The binder covers a largely β-sheet surface of dynein light chain, where an exposed strand edge runs beside a patch of aromatic and other hydrophobic side chains. All structures and binding effects described here are computed predictions, not experimental findings.

Target sequence: MSDAKVESPAAANAPANGTKPVERKVVVKSVDMSDEMRTDAIKIITDAFDANTIEKDIAANIKRECDRKFGATWHVIVGRNFGSYVTHETKHFLFLYVDQTAVMIFKSG

Starting design, a 65-residue minibinder: SREELAKKREKEAKEALKENGISEKEAEAISKKAAKELLENDEGAAESVKLKDGKMMTIVLVFSN

Structure prediction before any mutation:
């Protein structure tokens, strides 16, 4: 299999074993959730960045894990340039940056 | 420009807030605050308001650096 051109599926699923991720800078910008949930959510988010490179795939990973761990229904935006206006349940919102990439998660079902 | 984008986002946020039952005066205050935050910091803006049904509405504006 060609290694250099398989970044779509293999890069999304490719292990970062040979290029182990360095520490990611996480800056929390706005939070409305318990401390325990925030800690768990940040772990989910950072794991998603470790496992994926495409913003769409990162967002999907975070949503699946949040639905599994916290209960449905979560919504996730990952990107560098957007405006959003969302209605959500109280105590179920987190907006942060992983390096230069914004991540917004919230529960609304 | 950043100023033009911020003004556009401000107008969009104000209208979204009003569509969700926020008064004109409060929607203007919140949207102006969000736009100011976007212009004053490199990482974006977030502003929240509680809705009458007990849920929250949150505005998030992100600008790429």
């Amino acid at each position: 299999m060609s290694d250099a051109k398989v970044e779509s599926p293999a890069a999304a699923n490719a292990p970062a074993n040979g290029t182990k991720p360095v520490e990611r800078k996480v800056v929390v910008k706005s939070v409305d959730m318990s401390d325990e949930m925030r800690t768990d959510a940040i772990k989910i988010i950072t794991d998603a960045f470790d496992a994926n490179t495409i913003e769409k795939d990162i967002a999907a990973n975070i949503k699946r894990e949040c639905d599994r761990k916290f209960g449905a229904t979560w919504h996730v935006i990952v990107g560098r340039n957007f405006g959003s206006y969302v209605t959500h349940e109280t105590k179920h919102f987190l907006f942060l940056y992983v390096d230069q990439t914004a991540v917004m998660i919230f529960k609304s079902g | 420009s950043r100023e033009e984008l911020a003004k556009k986002r401000e107008k969009e946020a104000k209208e979204a807030l009003k569509e969700n039952g926020i008064s004109e005066k409060e929607a203007e205050a919140i949207s102006k605050k969000a736009a100011k935050e976007l212009l004053e910091n490199d990482e974006g803006a977030a502003e929240s308001v509680k809705l009458k049904d007990g849920k929250m509405m949150t505005i998030v504006l992100v600008f790429s650096n």

The binder's second strand and the following loop pair with the target's edge through backbone hydrogen bonds from Met56, Thr58, Val60, Val62 and Ser64. Its first helix lies over target Tyr85, and its loop residue Glu43 meets target Lys29 and Tyr97. Each round modifies the best design so far, and mutations are carried forward only where stated.

## Round 1

Ala16→Glu with Glu43→Arg is predicted to be deleterious. Helix position 16 stays against target Tyr85. Arg43 keeps the backbone hydrogen bond to target Tyr97 and adds a bond to the Asp99 backbone, but loses the salt bridge to Lys29. Placing a positive charge near that lysine may contribute.

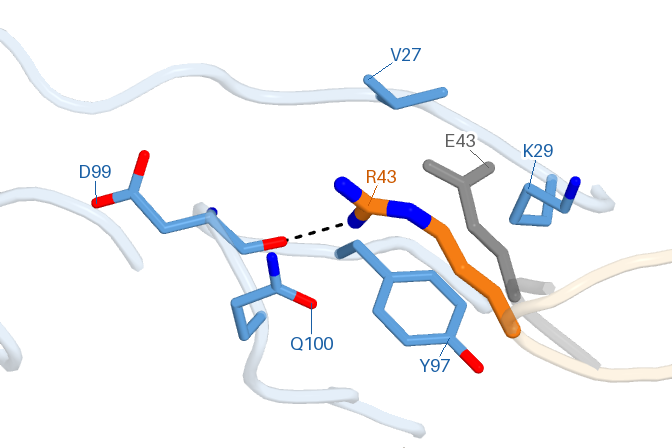
Glu43→Arg, with the old side chain in gray, the new one in orange, and target residues including Lys29, Tyr97 and Asp99 in blue. Each close-up shows one of several predicted models, with close polar atoms joined by dashes; the text follows the consensus of the predictions, so the two can differ.

## Round 2

With Leu61→Gln and Val62→His, predicted affinity decreases sharply, and the binder cannot be placed reliably. Both mutations make the second strand more polar. Leu61 only grazes the target, but Val62 sits among target Arg80, Phe82, Phe95 and Ala102, a mostly hydrophobic site that probably suits histidine poorly.

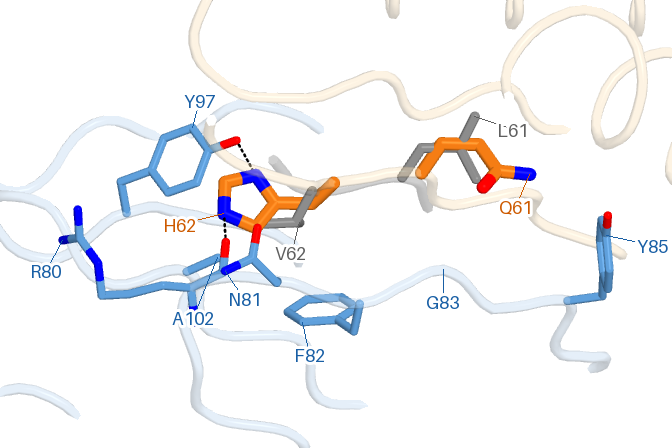
Val62→His and Leu61→Gln, with target Arg80, Phe82, Tyr85 and Ala102.

## Round 3

Glu43→Tyr and Leu51→Phe together lower predicted affinity. Tyr43 lies against target Val27, Lys29 and Tyr97 and hydrogen-bonds to Lys25, which may not repay the lost salt bridge. Position 51, in the first strand, remains marginal to target Thr87, though an effect within the binder is possible.

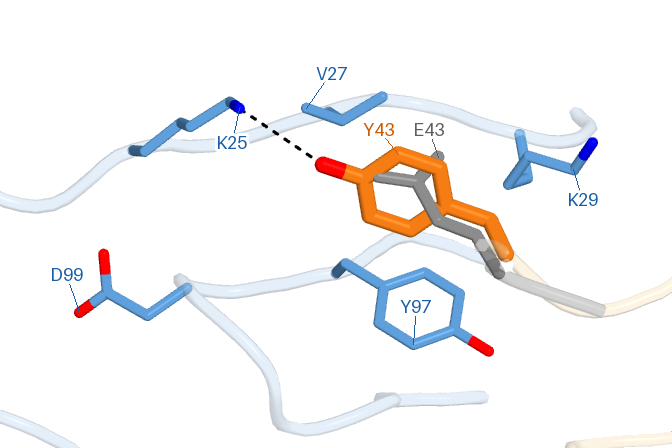
Glu43→Tyr, with target Lys25, Val27, Lys29 and Tyr97.

## Round 4

The pair Glu43→Ser and Ala46→Phe is predicted to be deleterious. Serine replaces the salt bridge to target Lys29 with a hydrogen bond. From the first strand, Phe46 reaches beyond target Phe95 to Lys29 and Ser30, while binder Val60 loses contact with target Phe82. The bulky ring may disturb the neighboring strand's fit.

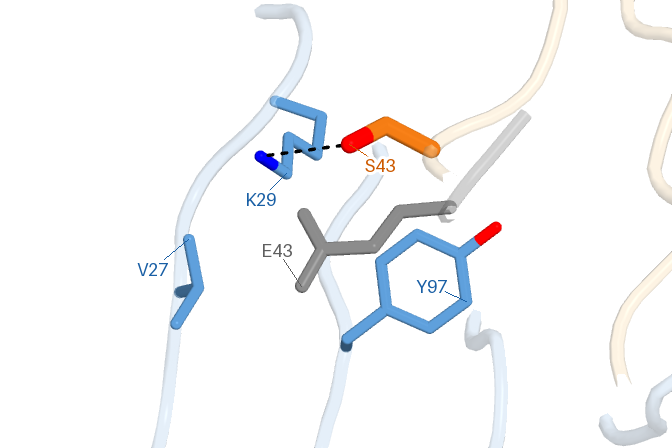
Glu43→Ser, with target Val27, Lys29 and Tyr97.

## Round 5

Glu43→Ala and Gly44→Leu cause a large decrease in predicted affinity, leaving the binding mode uncertain. Alanine cannot form the salt bridge to target Lys29. Gly44 has little contact with the target, but may allow a loop shape that leucine resists.

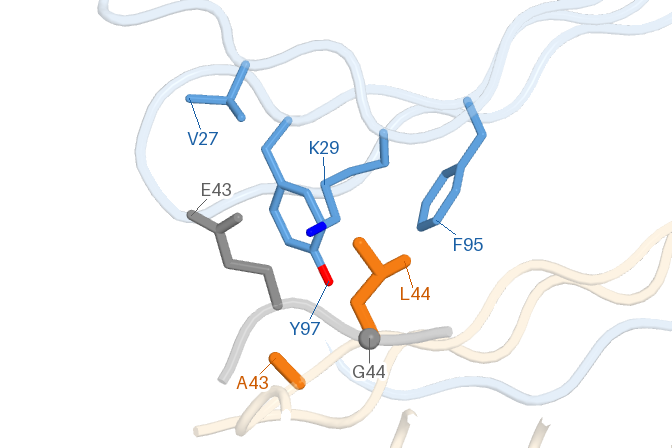
Glu43→Ala and Gly44→Leu, overlaid on the earlier design's pose, with target Lys29, Phe95 and Tyr97.

## Round 6

Gly54→Asn with Val60→Tyr is predicted to be strongly deleterious, and no dependable complex emerges. Gly54 is peripheral, near target Thr90, whereas Val60 sits mid-strand against target Phe82, Phe95 and Met104. Tyrosine is plausibly too large for that space.

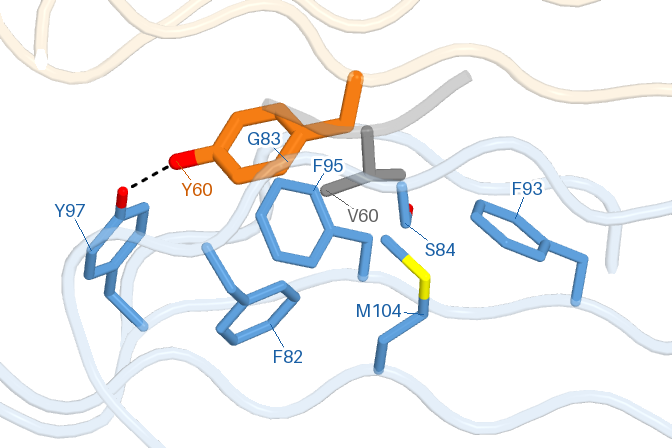
Val60→Tyr, with target Phe82, Ser84, Phe95 and Met104.

## Round 7

After Ile59→Phe and Leu61→Val, predicted affinity falls steeply. Ile59 rests against target Tyr85, which Leu61 only brushes. Both replacements are hydrophobic, suggesting that shape matters on this face of the strand, but the variant's placement is too uncertain to show how.

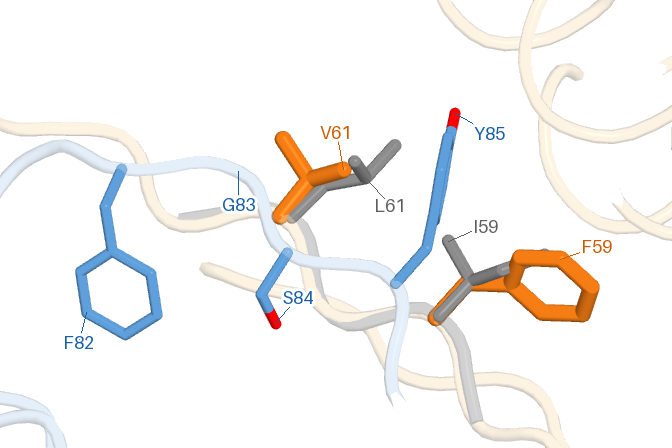
Ile59→Phe and Leu61→Val, with target Phe82, Gly83, Ser84 and Tyr85.

## Round 8

Combining Lys55→Arg with Val60→Glu is predicted to be highly deleterious and yields no trustworthy bound structure. The first mutation conserves the charge beside target Thr87. The second is the likelier cause, since burying a carboxylate among target Phe82, Phe95 and Met104 would be costly.

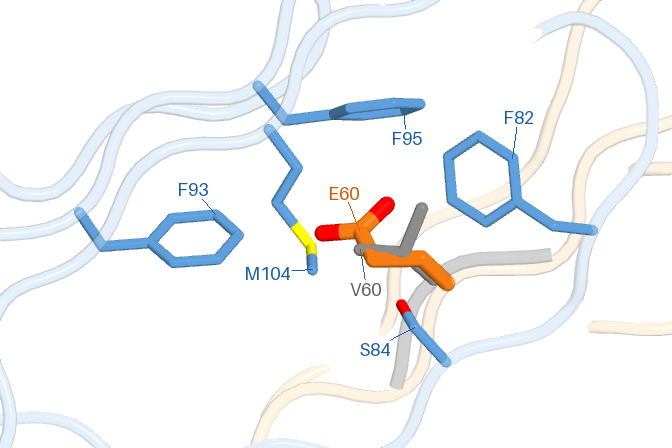
Val60→Glu, with target Phe82, Phe93, Phe95 and Met104.

## Round 9

With Ala46→Val and Leu61→Phe, predicted affinity increases, and both are carried forward. Val46 keeps the contact with target Phe95 and adds Ser30. Phe61 settles against target Tyr85, which leucine scarcely reaches. Fuller hydrophobic packing probably helps, although the two contributions cannot be separated.

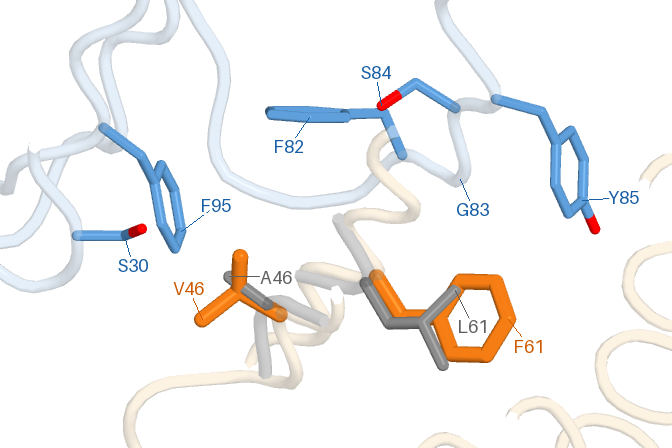
Ala46→Val and Leu61→Phe, with target Ser30, Tyr85 and Phe95.

## Round 10

Thr58→Ala with Phe63→Leu is predicted to be beneficial, and both are retained. Ala58 gives up a hydrogen bond to target His88 but preserves backbone pairing with Val86 and contact with Phe93. Loop position 63 remains at the fringe of the interface. These local contacts do not explain the gain, though binder Arg9 forms new hydrogen bonds to target Asn81 and the Phe82 backbone.

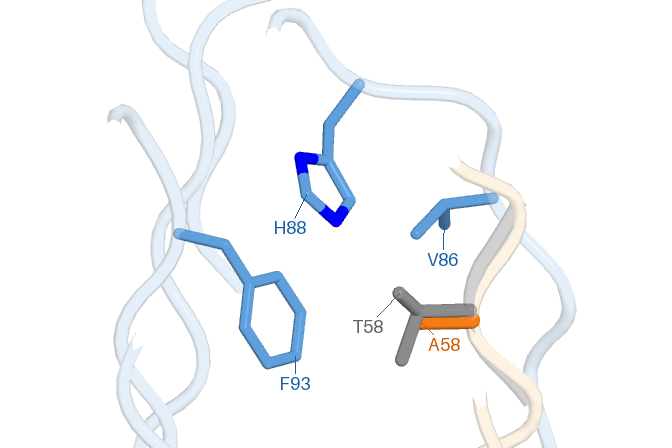
Thr58→Ala, with target Val86, His88 and Phe93.

## Round 11

Ala16→Gly and Gly44→Gln greatly reduce predicted affinity. Gly16 loses most of the contact with target Tyr85 and may loosen the helix, whose Arg9 releases target Asn81 and Phe82. Gln44 gains contacts with target Lys29, Phe95 and Tyr97, perhaps at the cost of straining its loop.

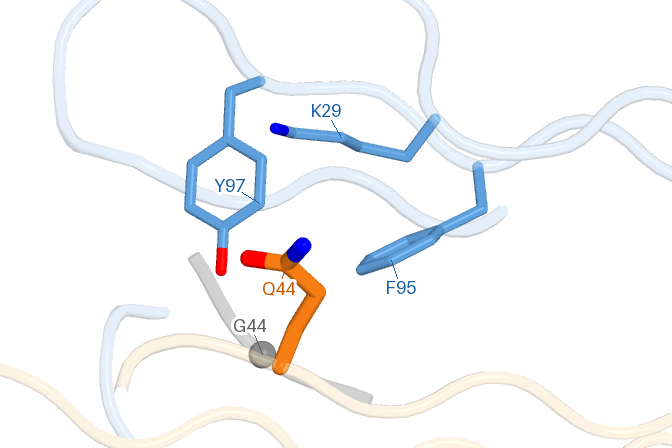
Gly44→Gln, with target Lys29, Phe95 and Tyr97.

## Round 12

Glu43→Trp alone is predicted to be beneficial and joins the best design so far. The salt bridge disappears, but tryptophan lies against target Lys29, Phe95 and Tyr97 and keeps the backbone hydrogen bond to Tyr97. Covering this patch with a broad ring appears to outweigh the loss of both the charge pair and binder Arg9's bonds to target Asn81 and Phe82.

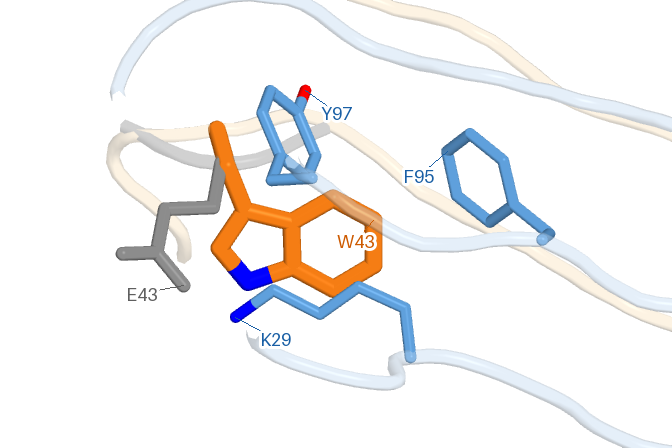
Glu43→Trp, with target Lys29, Phe95 and Tyr97.

## Round 13

With Asn20→Asp and Gly44→Gln, predicted affinity drops sharply, and the binder's position becomes uncertain. Helix residue Asn20 only skims target Thr87, and Gly44 has no consistent target contact, so lost contacts at these positions do not readily explain the result.

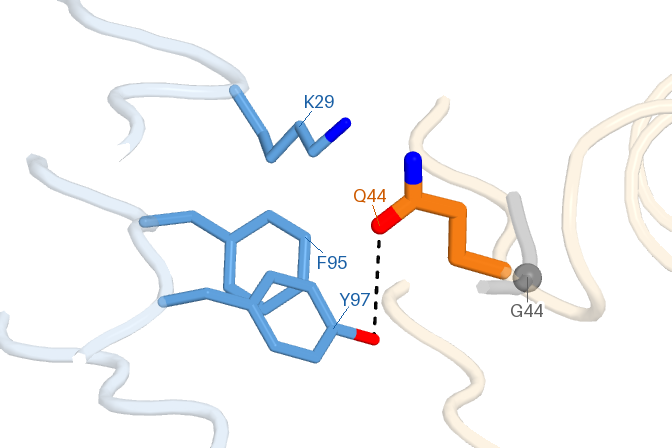
Gly44→Gln beside target Lys29, Phe95 and Tyr97.

## Round 14

Ile59→Glu plus Leu63→Ile is predicted to be strongly deleterious, with no well-defined complex. The change at position 63 is conservative and peripheral, near target Arg80 and Asn81. More probably, the damage comes from replacing a hydrophobic, strand-favoring neighbor of target Tyr85 with a charged residue.

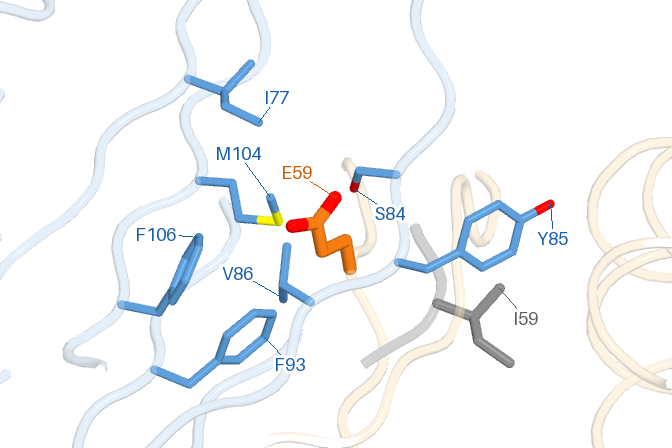
Ile59→Glu, overlaid on the earlier design's pose, with target Ser84, Tyr85 and Val86.

## Round 15

On its own, Gly44→Gln produces a large decrease in predicted affinity. Glutamine gains contacts with target Lys29 and Tyr97, but binder Trp43 loses its contacts with target Lys29 and Phe95 and its backbone bond to Tyr97. The new side chain appears to displace its neighbor. This isolated penalty suggests that losing Gly44 also contributes in rounds 5, 11 and 13.

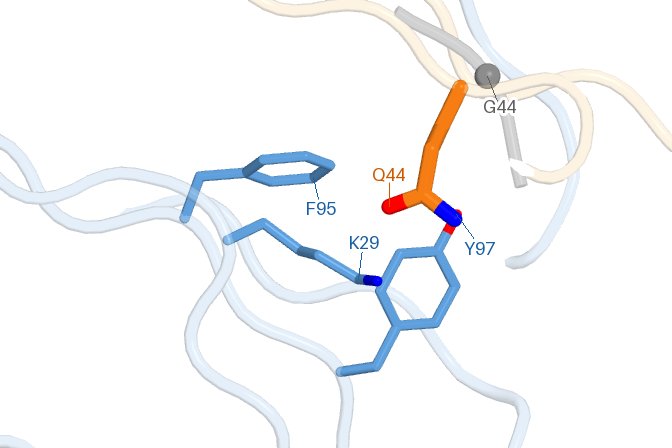
Gly44→Gln, shown with target Lys29, Phe95 and Tyr97.

## Round 16

Met56→Phe with Phe61→Val is predicted to be highly deleterious. Phe56 preserves methionine's backbone pairing with target His88 and its contacts with His88 and Thr90. Val61, however, no longer reaches target Tyr85 and hardly meets Gly83, making the missing ring the more evident explanation.

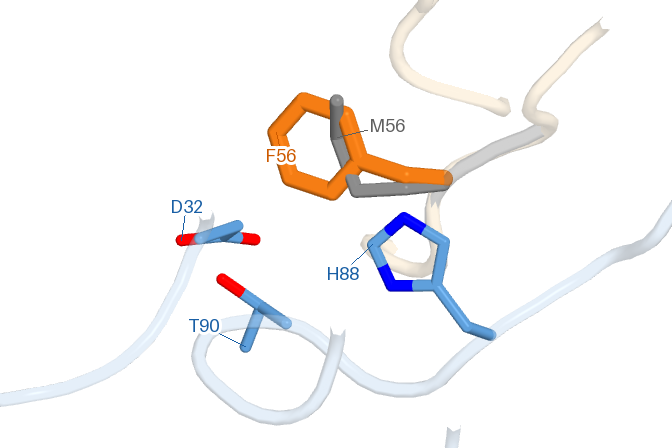
Met56→Phe, with target Asp32, His88 and Thr90.

## The resulting design

The best design overall comes from round 12 and carries Glu43→Trp, Ala46→Val, Thr58→Ala, Leu61→Phe and Phe63→Leu. Its predicted affinity is far higher than that of the starting design, and its interface is modelled with confidence.

Final sequence: SREELAKKREKEAKEALKENGISEKEAEAISKKAAKELLENDWGAVESVKLKDGKMMAIVFVLSN

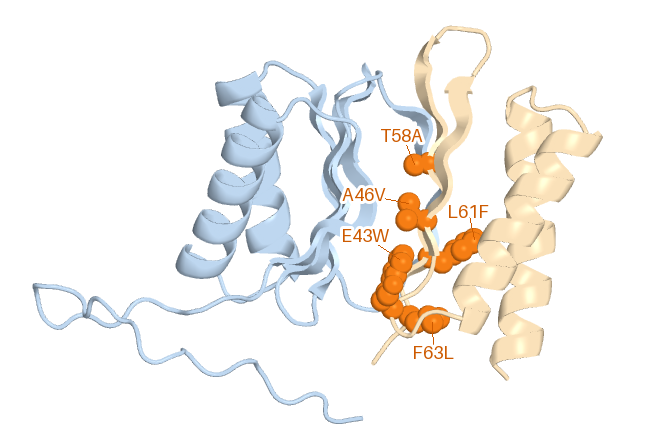
The final complex, with the target in pale blue, the binder in pale orange and side chains that differ from the start as orange spheres.

## What the target wants

The predictions favor a binder strand that pairs with the target's backbone from Arg80 to His88, using binder positions 56, 58, 60, 62 and 64. Facing the hydrophobic patch of target Phe82, Phe93, Phe95 and Met104, they favor compact nonpolar side chains: alanine at 58 and valine at 46, 60 and 62. On the strand's other face, binder Ile59 and Phe61 join Met57 and helix residue Ala16 around target Tyr85. In the binder loop, they favor tryptophan at 43, covering target Lys29, Phe95 and Tyr97, followed by glycine at 44.

The predictions disfavor replacing binder Gly44, placing charge at 59 or 60, introducing rings at 59, 60 or 62, and shrinking 61 to valine. Only the preferences for Trp43 over glutamate and Gly44 over glutamine rest on single mutations; the others are inferred from paired changes and modelled contacts.